Minibinder design against a flavodoxin-like domain-containing protein from Clostridiales bacterium

Target sequence: MKVIIVYYTFGGETRKEAKRLAAELGVGTTLYEVREKKERSVLGSLFKGCYQAMRRKSSDIRTVSVNLGDYDRIIIGAPIWAEHPAPAFNAIVDHLPAGKEVELYFCSGSSGSETSKQGTIEMIEKKGCKVVSYRDVLTGKGLVKEKRTF

Starting binder sequence: EERRYFRQRARLRRGGRLVTVTAYLNEEDPDFIIIESDDPDLDDLKDAVEEAFDDEPDVSFYFKRR

Predicted starting complex, target first:
């Protein structure tokens, strides 16, 4: 079974969970971090990002250099902004091939994603995929830009 | 005002102190965002927000002290 974890992170928490999952799943799990073409500030996330997430808009992401069709299981991770997945999540969904089992995890400070869950599952199902796992990972942190190492 | 809204809270480090900024968004007025903060330098926060969003002319803000 070939597994990929494809994720977007703003504060680093989504990457932290991706690494934890990869360690749990073992050798052969691919990690792929999606990046937006233009980096966001915390204030940019609070305004445009939350607005875009609420409206289910896709952000403009850098070229995805992996073929998701090569994997038997696709795990998608993203932060939650304004109770919705961040816009980069929607862009990842746009790249989904049909006929795949998809696992979802979302990082938020405390609110989770329950109000948007059904709509998110429907987006995945419209791509011809099946959501086989859905998790809210509550970090206890608000929207915080990832700190620099040092 | 007691309108229904989605909210997002963030923590920012400004001048050696940690401040809270909360954005309130609602479907009735999607281009209008209320910003609430405990930052004692609210004018400086306003300048930073306006500079960060100078390419979004349709979005307007209301800043309030917590």
């Amino acid at each position: 079974m070939k597994v990929i974890i494809v994720y977007y992170t703003f504060g680093g928490e989504t990457r932290k969970e991706a690494k934890r999952l990869a360690a749990e799943l073992g050798v052969g799990t691919t990690l792929y971090e999606v990046r937006e073409k233009k980096e966001r500030s915390v204030l940019g996330s609070l305004f445009k990002g939350c607005y875009q997430a609420m409206r289910r808009k896709s952000s403009d992401i850098r070229t995805v250099s992996v073929n998701l069709g090569d994997y038997d299981r696709i795990i998608i991770g993203a932060p939650i902004w304004a109770e919705h997945p961040a816009p980069a999540f929607n862009a990842i969904v746009d790249h989904l091939p049909a006929g795949k089992e998809v696992e979802l995890y979302f990082c938020s400070g405390s609110s989770g994603s329950e109000t948007s869950k059904q709509g998110t599952i429907e987006m995945i199902e419209k791509k011809g995929c099946k959501v086989v796992s859905y998790r809210d990972v509550l970090t206890g942190k608000g929207l915080v830009k990832e700190k620099r190492t040092f | 005002e007691e309108r229904r809204y989605f909210r997002q809270r963030a923590r920012l480090r400004r001048g050696g102190r940690l401040v809270t900024v909360t954005a309130y968004l609602n479907e009735e007025d999607p281009d209008f965002i209320i910003i609430e903060s405990d930052d004692p330098d609210l004018d400086d926060l306003k300048d930073a927000v306006e500079e960060a969003f100078d390419d979004e002319p349709d979005v307007s803000f209301y800043f309030k002290r917590r």

All structures and binding outcomes here are computed predictions, and none comes from an experiment.

Design 1. The starting binder, the current lead, receives F6I, Q8N and L12V on its first strand. F6 lies against target M54, A82, E83 and H84, Q8 against target L46, C50 and L143, and L12 against target V42 and L43. Predicted affinity is about the same, and the mutations are not kept. Each smaller side chain covers less of the target, but binder R4 gains a salt bridge to target E83 and binder V21 reaches target L43, which may compensate.

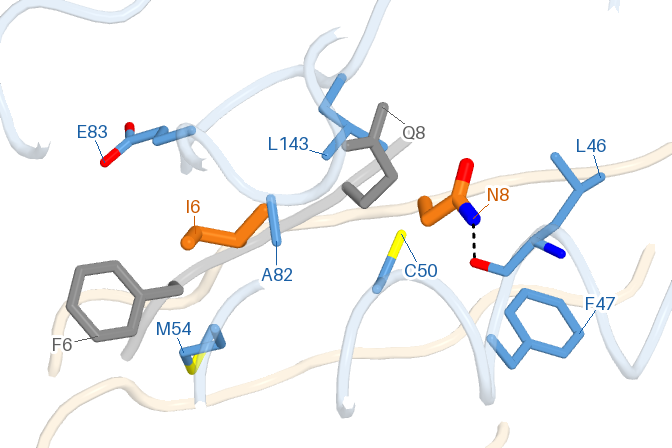
F6I and Q8N near target C50, A82 and E83, with old side chains in gray, new ones in orange and target residues in blue. The close-ups each come from a single predicted structure, whose polar contacts are dashed; some don't hold up in repeat predictions, and the text doesn't count them.

Design 2. A10T, I35V and F53L alter three hydrophobic contacts: A10 with target L46, I35 on the third strand with target F47, and the helix residue F53 with target F47 and K48. The design is predicted to bind far worse than the current lead, and no reliable binding mode emerges. Trimming two partners of target F47 at once is a plausible cause, though the mutations cannot be separated.

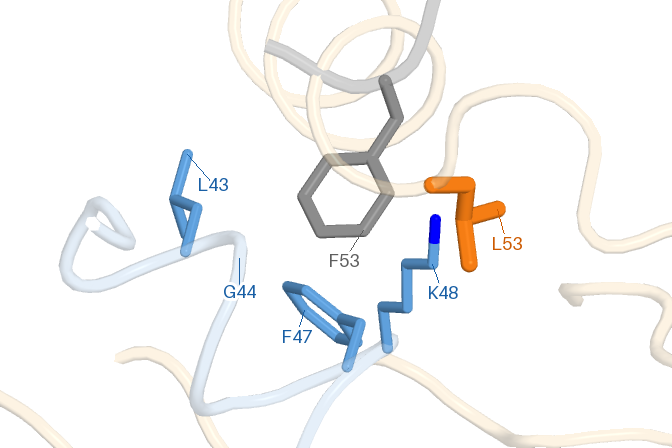
F53L beside target F47 and K48.

Design 3. F61V shrinks a residue on the fourth strand that has no consistent contact with the target. Predicted affinity is essentially unchanged, so the current lead stands. The valine also makes no lasting contact. The binder shifts, gaining contacts with target T115, V144 and K145 while binder F53 leaves target K48, with no evident net benefit.

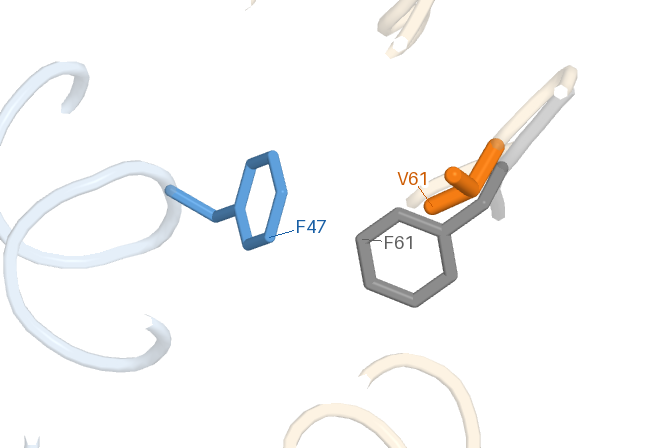
F61V, shown with target F47.

Design 4. A52I enlarges a helix residue that does not regularly meet the target. The design is predicted to bind about as well as the current lead and is set aside. The isoleucine reaches target L43, G44 and K48, and binder L45 joins it at target L43. The contacts do not explain why this extra packing brings no gain.

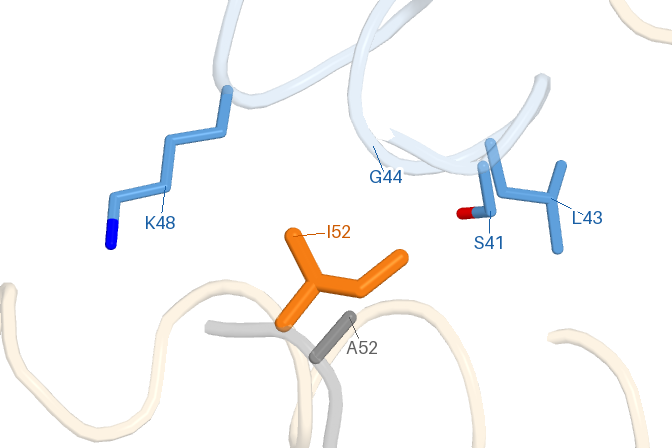
A52I near target L43, G44 and K48, with the old binder laid onto the new pose.

Design 5. A10I, R11Y and L12E change consecutive residues of the first strand. A10 touches target L46, R11 has no stable partner, and L12 touches target V42 and L43. Predicted affinity holds level, and the current lead remains. In a shifted pose, I10 adds target F47, Y11 grazes target V144, and E12 retains only target L43. More packing at position 10 may offset a charge beside a hydrophobic patch.

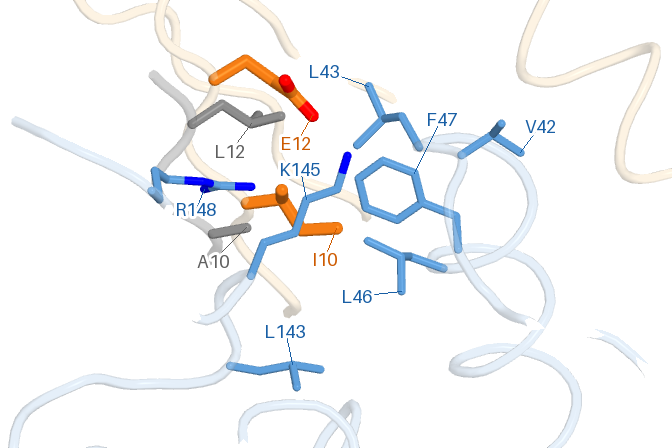
A10I and L12E near target V42, L43, L46 and F47.

Design 6. Q8N is combined with D55N and F61G. Q8 rests on target L46, C50 and L143, the loop residue D55 brushes target K48, and F61 has no regular target partner. The set is expected to reduce affinity relative to the current lead, and the binder cannot be placed with confidence. Since design 1 tolerates Q8N, suspicion falls on the lost charge near target K48 or on glycine destabilizing the binder's sheet.

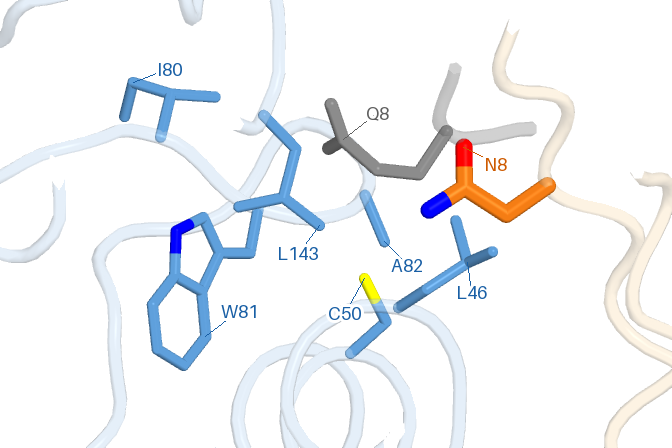
Q8N among target L46, C50, A82 and L143.

Design 7. D31S removes a negative charge from a binder loop, at a position that only skims target Y51. Predicted affinity is higher, and this design becomes the current lead. The serine touches target Y51 just as lightly, but binder P30 now meets target M54 and binder E27 forms a salt bridge with target K145. Binder K64 also approaches the like charge of target R148. The benefit is probably indirect, perhaps from the loop settling differently.

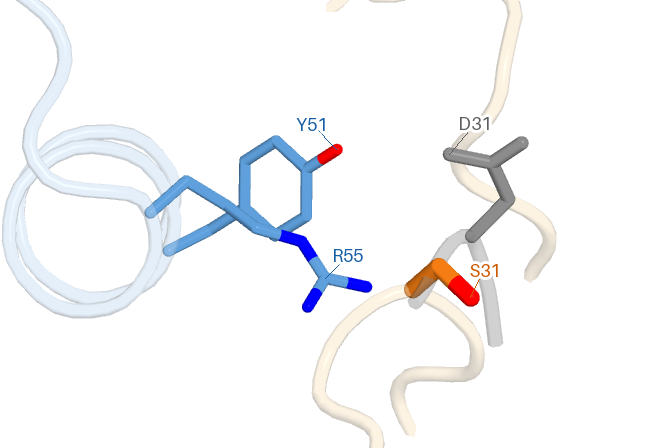
D31S near target Y51 and R55.

Design 8. P30T changes the neighboring loop residue, a proline nestled against target Y51, M54 and R55. The design is predicted to bind worse than the current lead and is dropped. Threonine retains only target R55, and the salt bridge from binder E27 to target K145 disappears, although other residues pick up target Y51. Proline likely offers both a nonpolar surface and a stiffer loop.

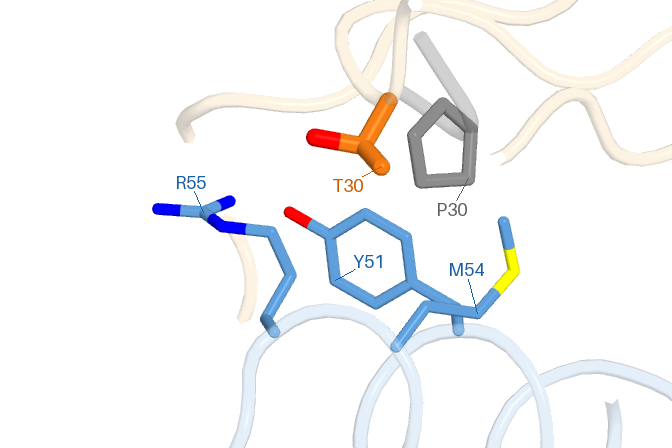
P30T beside target Y51, M54 and R55.

Design 9. Y5I replaces a first-strand tyrosine that leans on target R148 and F150 and shares a backbone hydrogen bond with target E146. Predicted affinity is lower than for the current lead. The isoleucine finds no steady partner, the pose moves, and binder R3 loses its backbone hydrogen bond to target R148. In this lead, the aromatic ring seems to help hold the target's C-terminal tail along the strand.

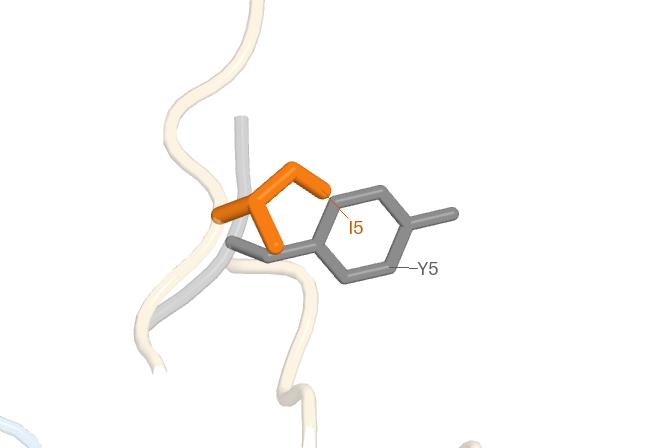
Y5I, with the old binder laid onto the new pose and no target residue close enough to draw.

Design 10. V49I adds a methylene group to a helix residue in contact with target L43. Predicted affinity shows no real change, and the mutation is not kept. Isoleucine meets the same leucine, while binder P30 loses target R55. Either branched hydrophobic side chain appears adequate here.

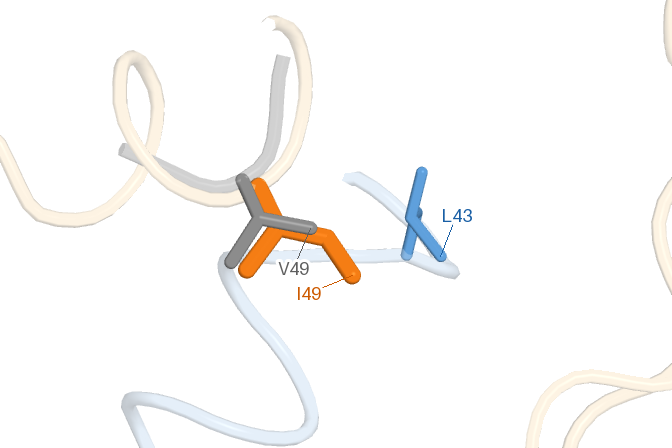
V49I against target L43.

Design 11. This design carries A10V, L12V and L25F. In the current lead, A10 touches target V42, L12 touches target L43, and L25 on the second strand sits against target C50, Y51 and M54. It is predicted to bind about equally well, so the lead is unchanged. Both V10 and F25 add target F47, and V12 adds target V42. Binder P30, however, loses target Y51 and R55, which may cancel those gains.

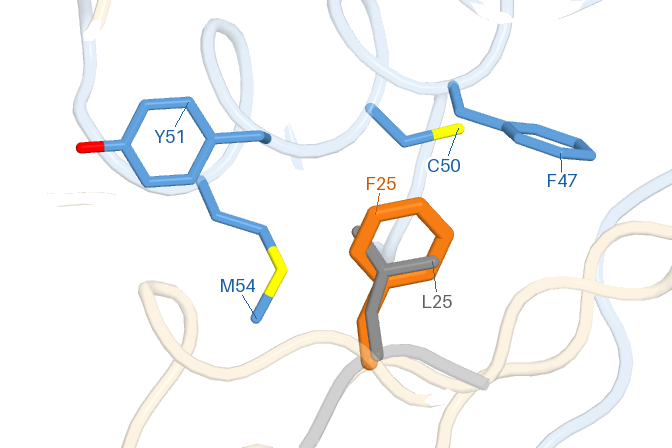
L25F among target F47, C50, Y51 and M54.

Design 12. E1H, R7S and L25V are made together. E1 lightly meets target R148 and T149, R7 has a salt bridge to target E146 and both packing and a backbone hydrogen bond with target V144, and L25 covers target C50, Y51 and M54. The combination is expected to reduce affinity compared with the current lead. H1 behaves much like E1, S7 exchanges the salt bridge and packing for hydrogen bonds, and V25 scarcely reaches target C50 and M54. Either of the last two changes could be responsible.

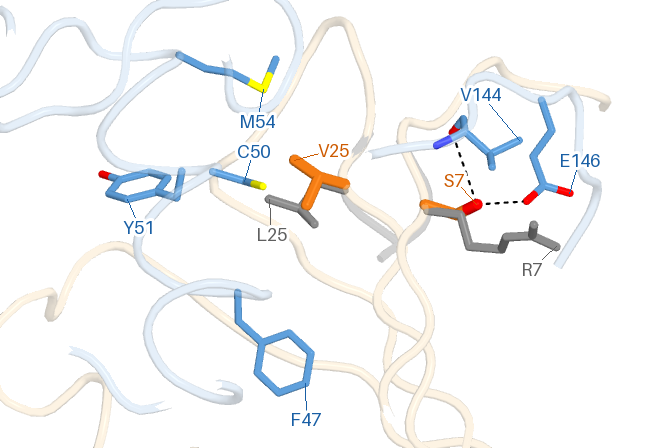
R7S and L25V near target C50, M54, V144 and E146.

Design 13. The mutations are F6S, L25V and A52P. F6 contacts target M54, A82, E83 and K145, L25 contacts target C50, Y51 and M54, and A52 touches target G44 while its backbone hydrogen-bonds to target K48. Predicted affinity is far lower than for the current lead, with no trustworthy pose. The smaller side chains probably leave target M54 uncovered, and proline may distort the binder's helix, but their shares are unknown.

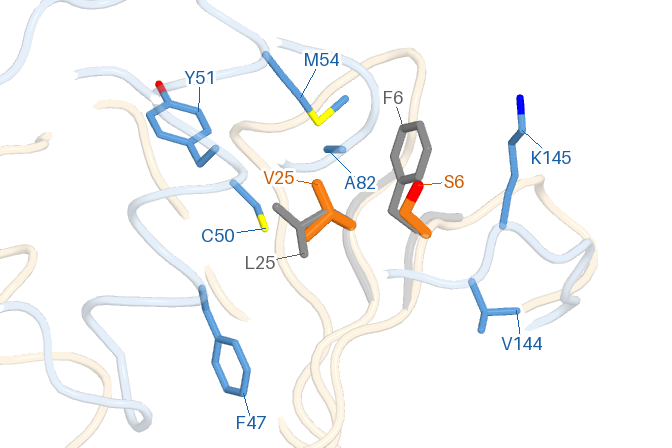
F6S and L25V near target C50, M54 and A82, with the variant laid onto the earlier design's pose.

Design 14. F6I, L25F and A52I revisit the same positions, where F6 and L25 flank target M54 and A52 meets target G44 and K48. The design is predicted to bind far better and becomes the current lead. I6 keeps target M54, A82 and E83, F25 adds target A82, and I52 lies against target L43 and K48. The binder shifts, giving up backbone hydrogen bonds to target E146 and R148, while binder Q8 gains one to the backbone of target A82. Each mutation has appeared in a design with unchanged predicted affinity, so they may work cooperatively, perhaps with the smaller I6 making room for F25.

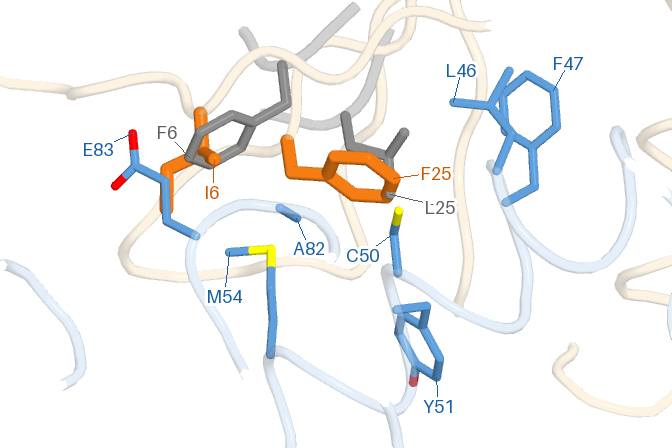
L25F and F6I around target C50, Y51, M54 and A82.

Design 15. Q8K, I35V and V59I are applied. Q8 touches target L46, C50 and L143 and hydrogen-bonds to the backbone of target A82, I35 touches target F47, and the loop residue V59 touches target Y51. The design is predicted to bind worse than the current lead. All three positions keep their packing partners, but K8 lacks the hydrogen bond, and binder E27 comes near the like charge of target E83. A lysine in these largely nonpolar surroundings may contribute to the loss.

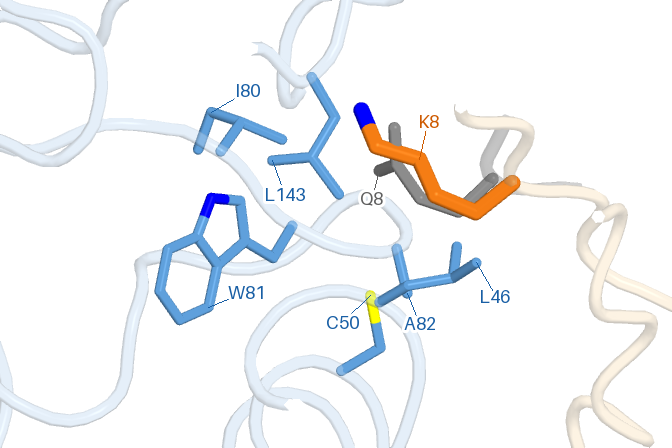
Q8K among target L46, C50, A82 and L143.

Design 16. Q8T, A10V and L12V put β-branched residues along the first strand. Q8 holds its hydrogen bond to target A82, A10 meets target L46 and L143, and L12 meets target V42 and L43. Predicted affinity is far lower than for the current lead. T8 loses the hydrogen bond and target C50, V10 trades target L143 for V42, and V12 falls out of contact. Design 11 tolerates both valines, so the cause may be Q8T or a poorer fit in the shifted pose.

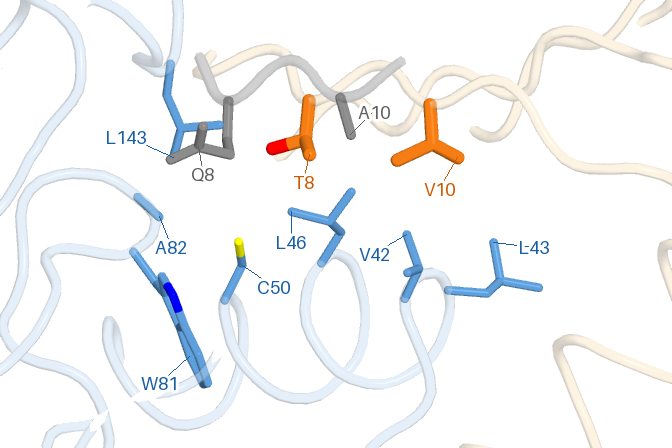
Q8T and A10V near target V42, L46, A82 and L143.

Design 17. F25M alone replaces the ring lying against target C50, Y51, M54 and A82. It is expected to reduce affinity sharply, and the current lead stays. Methionine retains target C50 and M54 but not Y51 or A82. With the binder seated this way, a broad, rigid ring apparently fills the site better than a flexible chain.

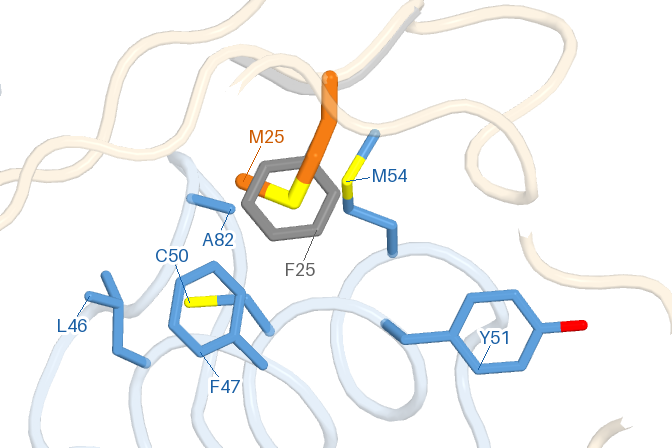
F25M among target C50, Y51, M54 and A82.

Design 18. Q8T is now made by itself, replacing the glutamine that touches target L46, C50 and L143 and hydrogen-bonds to target A82. The design is predicted to bind worse than the current lead. Threonine touches target C50 and A82 without the hydrogen bond, and binder I33 leaves target F47. Glutamine's reach and amide probably matter in this pose. The drop is smaller than in design 16, suggesting that the valines add to the loss there.

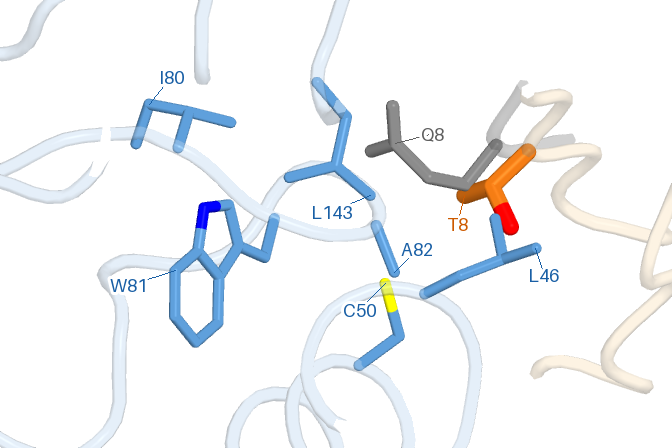
Q8T among target L46, C50, A82 and L143.

Design 19. A23T, P30L and I35N are combined. A23 on the second strand touches target L46 and F47, P30 touches target M54, and I35 touches target F47. Predicted affinity is far lower than for the current lead. T23 keeps only target F47, L30 and N35 lose contact, and binder V21 and I33 also leave target F47. New backbone hydrogen bonds to target L143 do not make up for this. Polar groups likely disrupt the packing around target F47, though losing the proline may also count.

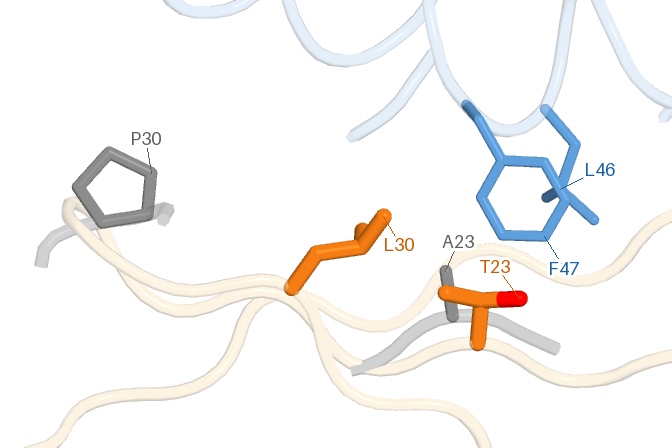
P30L and A23T, shown with target L46 and F47 and the old binder laid onto the new pose.

The best design overall is design 14, which carries F6I, L25F, D31S and A52I. It has a confidently modelled interface and is predicted to bind far better than the starting binder.

Final binder sequence: EERRYIRQRARLRRGGRLVTVTAYFNEEDPSFIIIESDDPDLDDLKDAVEEIFDDEPDVSFYFKRR

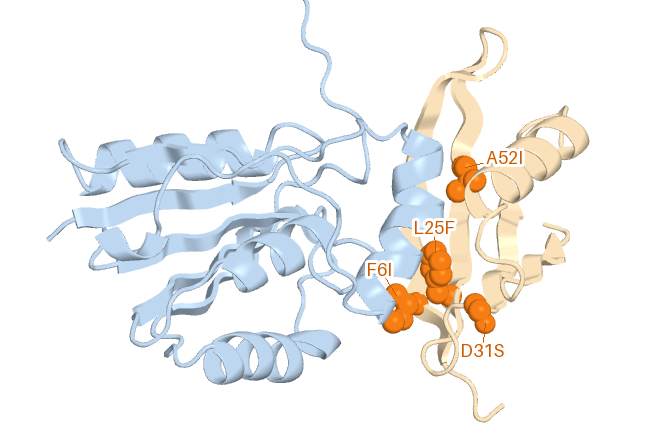
The whole final complex, with the target in pale blue, the binder in pale orange and side chains that differ from the start as orange spheres.

The predictions favor a binder that covers the target's hydrophobic helical surface from V42 to M54. Target F47 is central, surrounded by binder V21, A23, I33, I35, V49 and F53, while binder A10, L12, L45 and I52 cover target V42, L43 and L46. Nonpolar side chains suit these positions, although extra bulk alone brings no predicted gain.

In the final pose, the clearest preferences are phenylalanine at binder position 25, spanning target C50, Y51, M54 and A82, and glutamine at position 8, hydrogen-bonded to the backbone of target A82. Isoleucines at 6 and 52 are favored in combination with F25. The loop does best with proline at 30 and serine at 31. At the rim, binder D55 and E56 form salt bridges with target K48 and K57, and backbone pairing with the target's tail at E146 and R148 appears dispensable.

The predictions argue against shortening Q8 in this pose, putting a small or flexible residue at 25, or replacing P30. Combinations that thin out the packing around target F47, make it polar, or place proline in the binder's helix are also best avoided.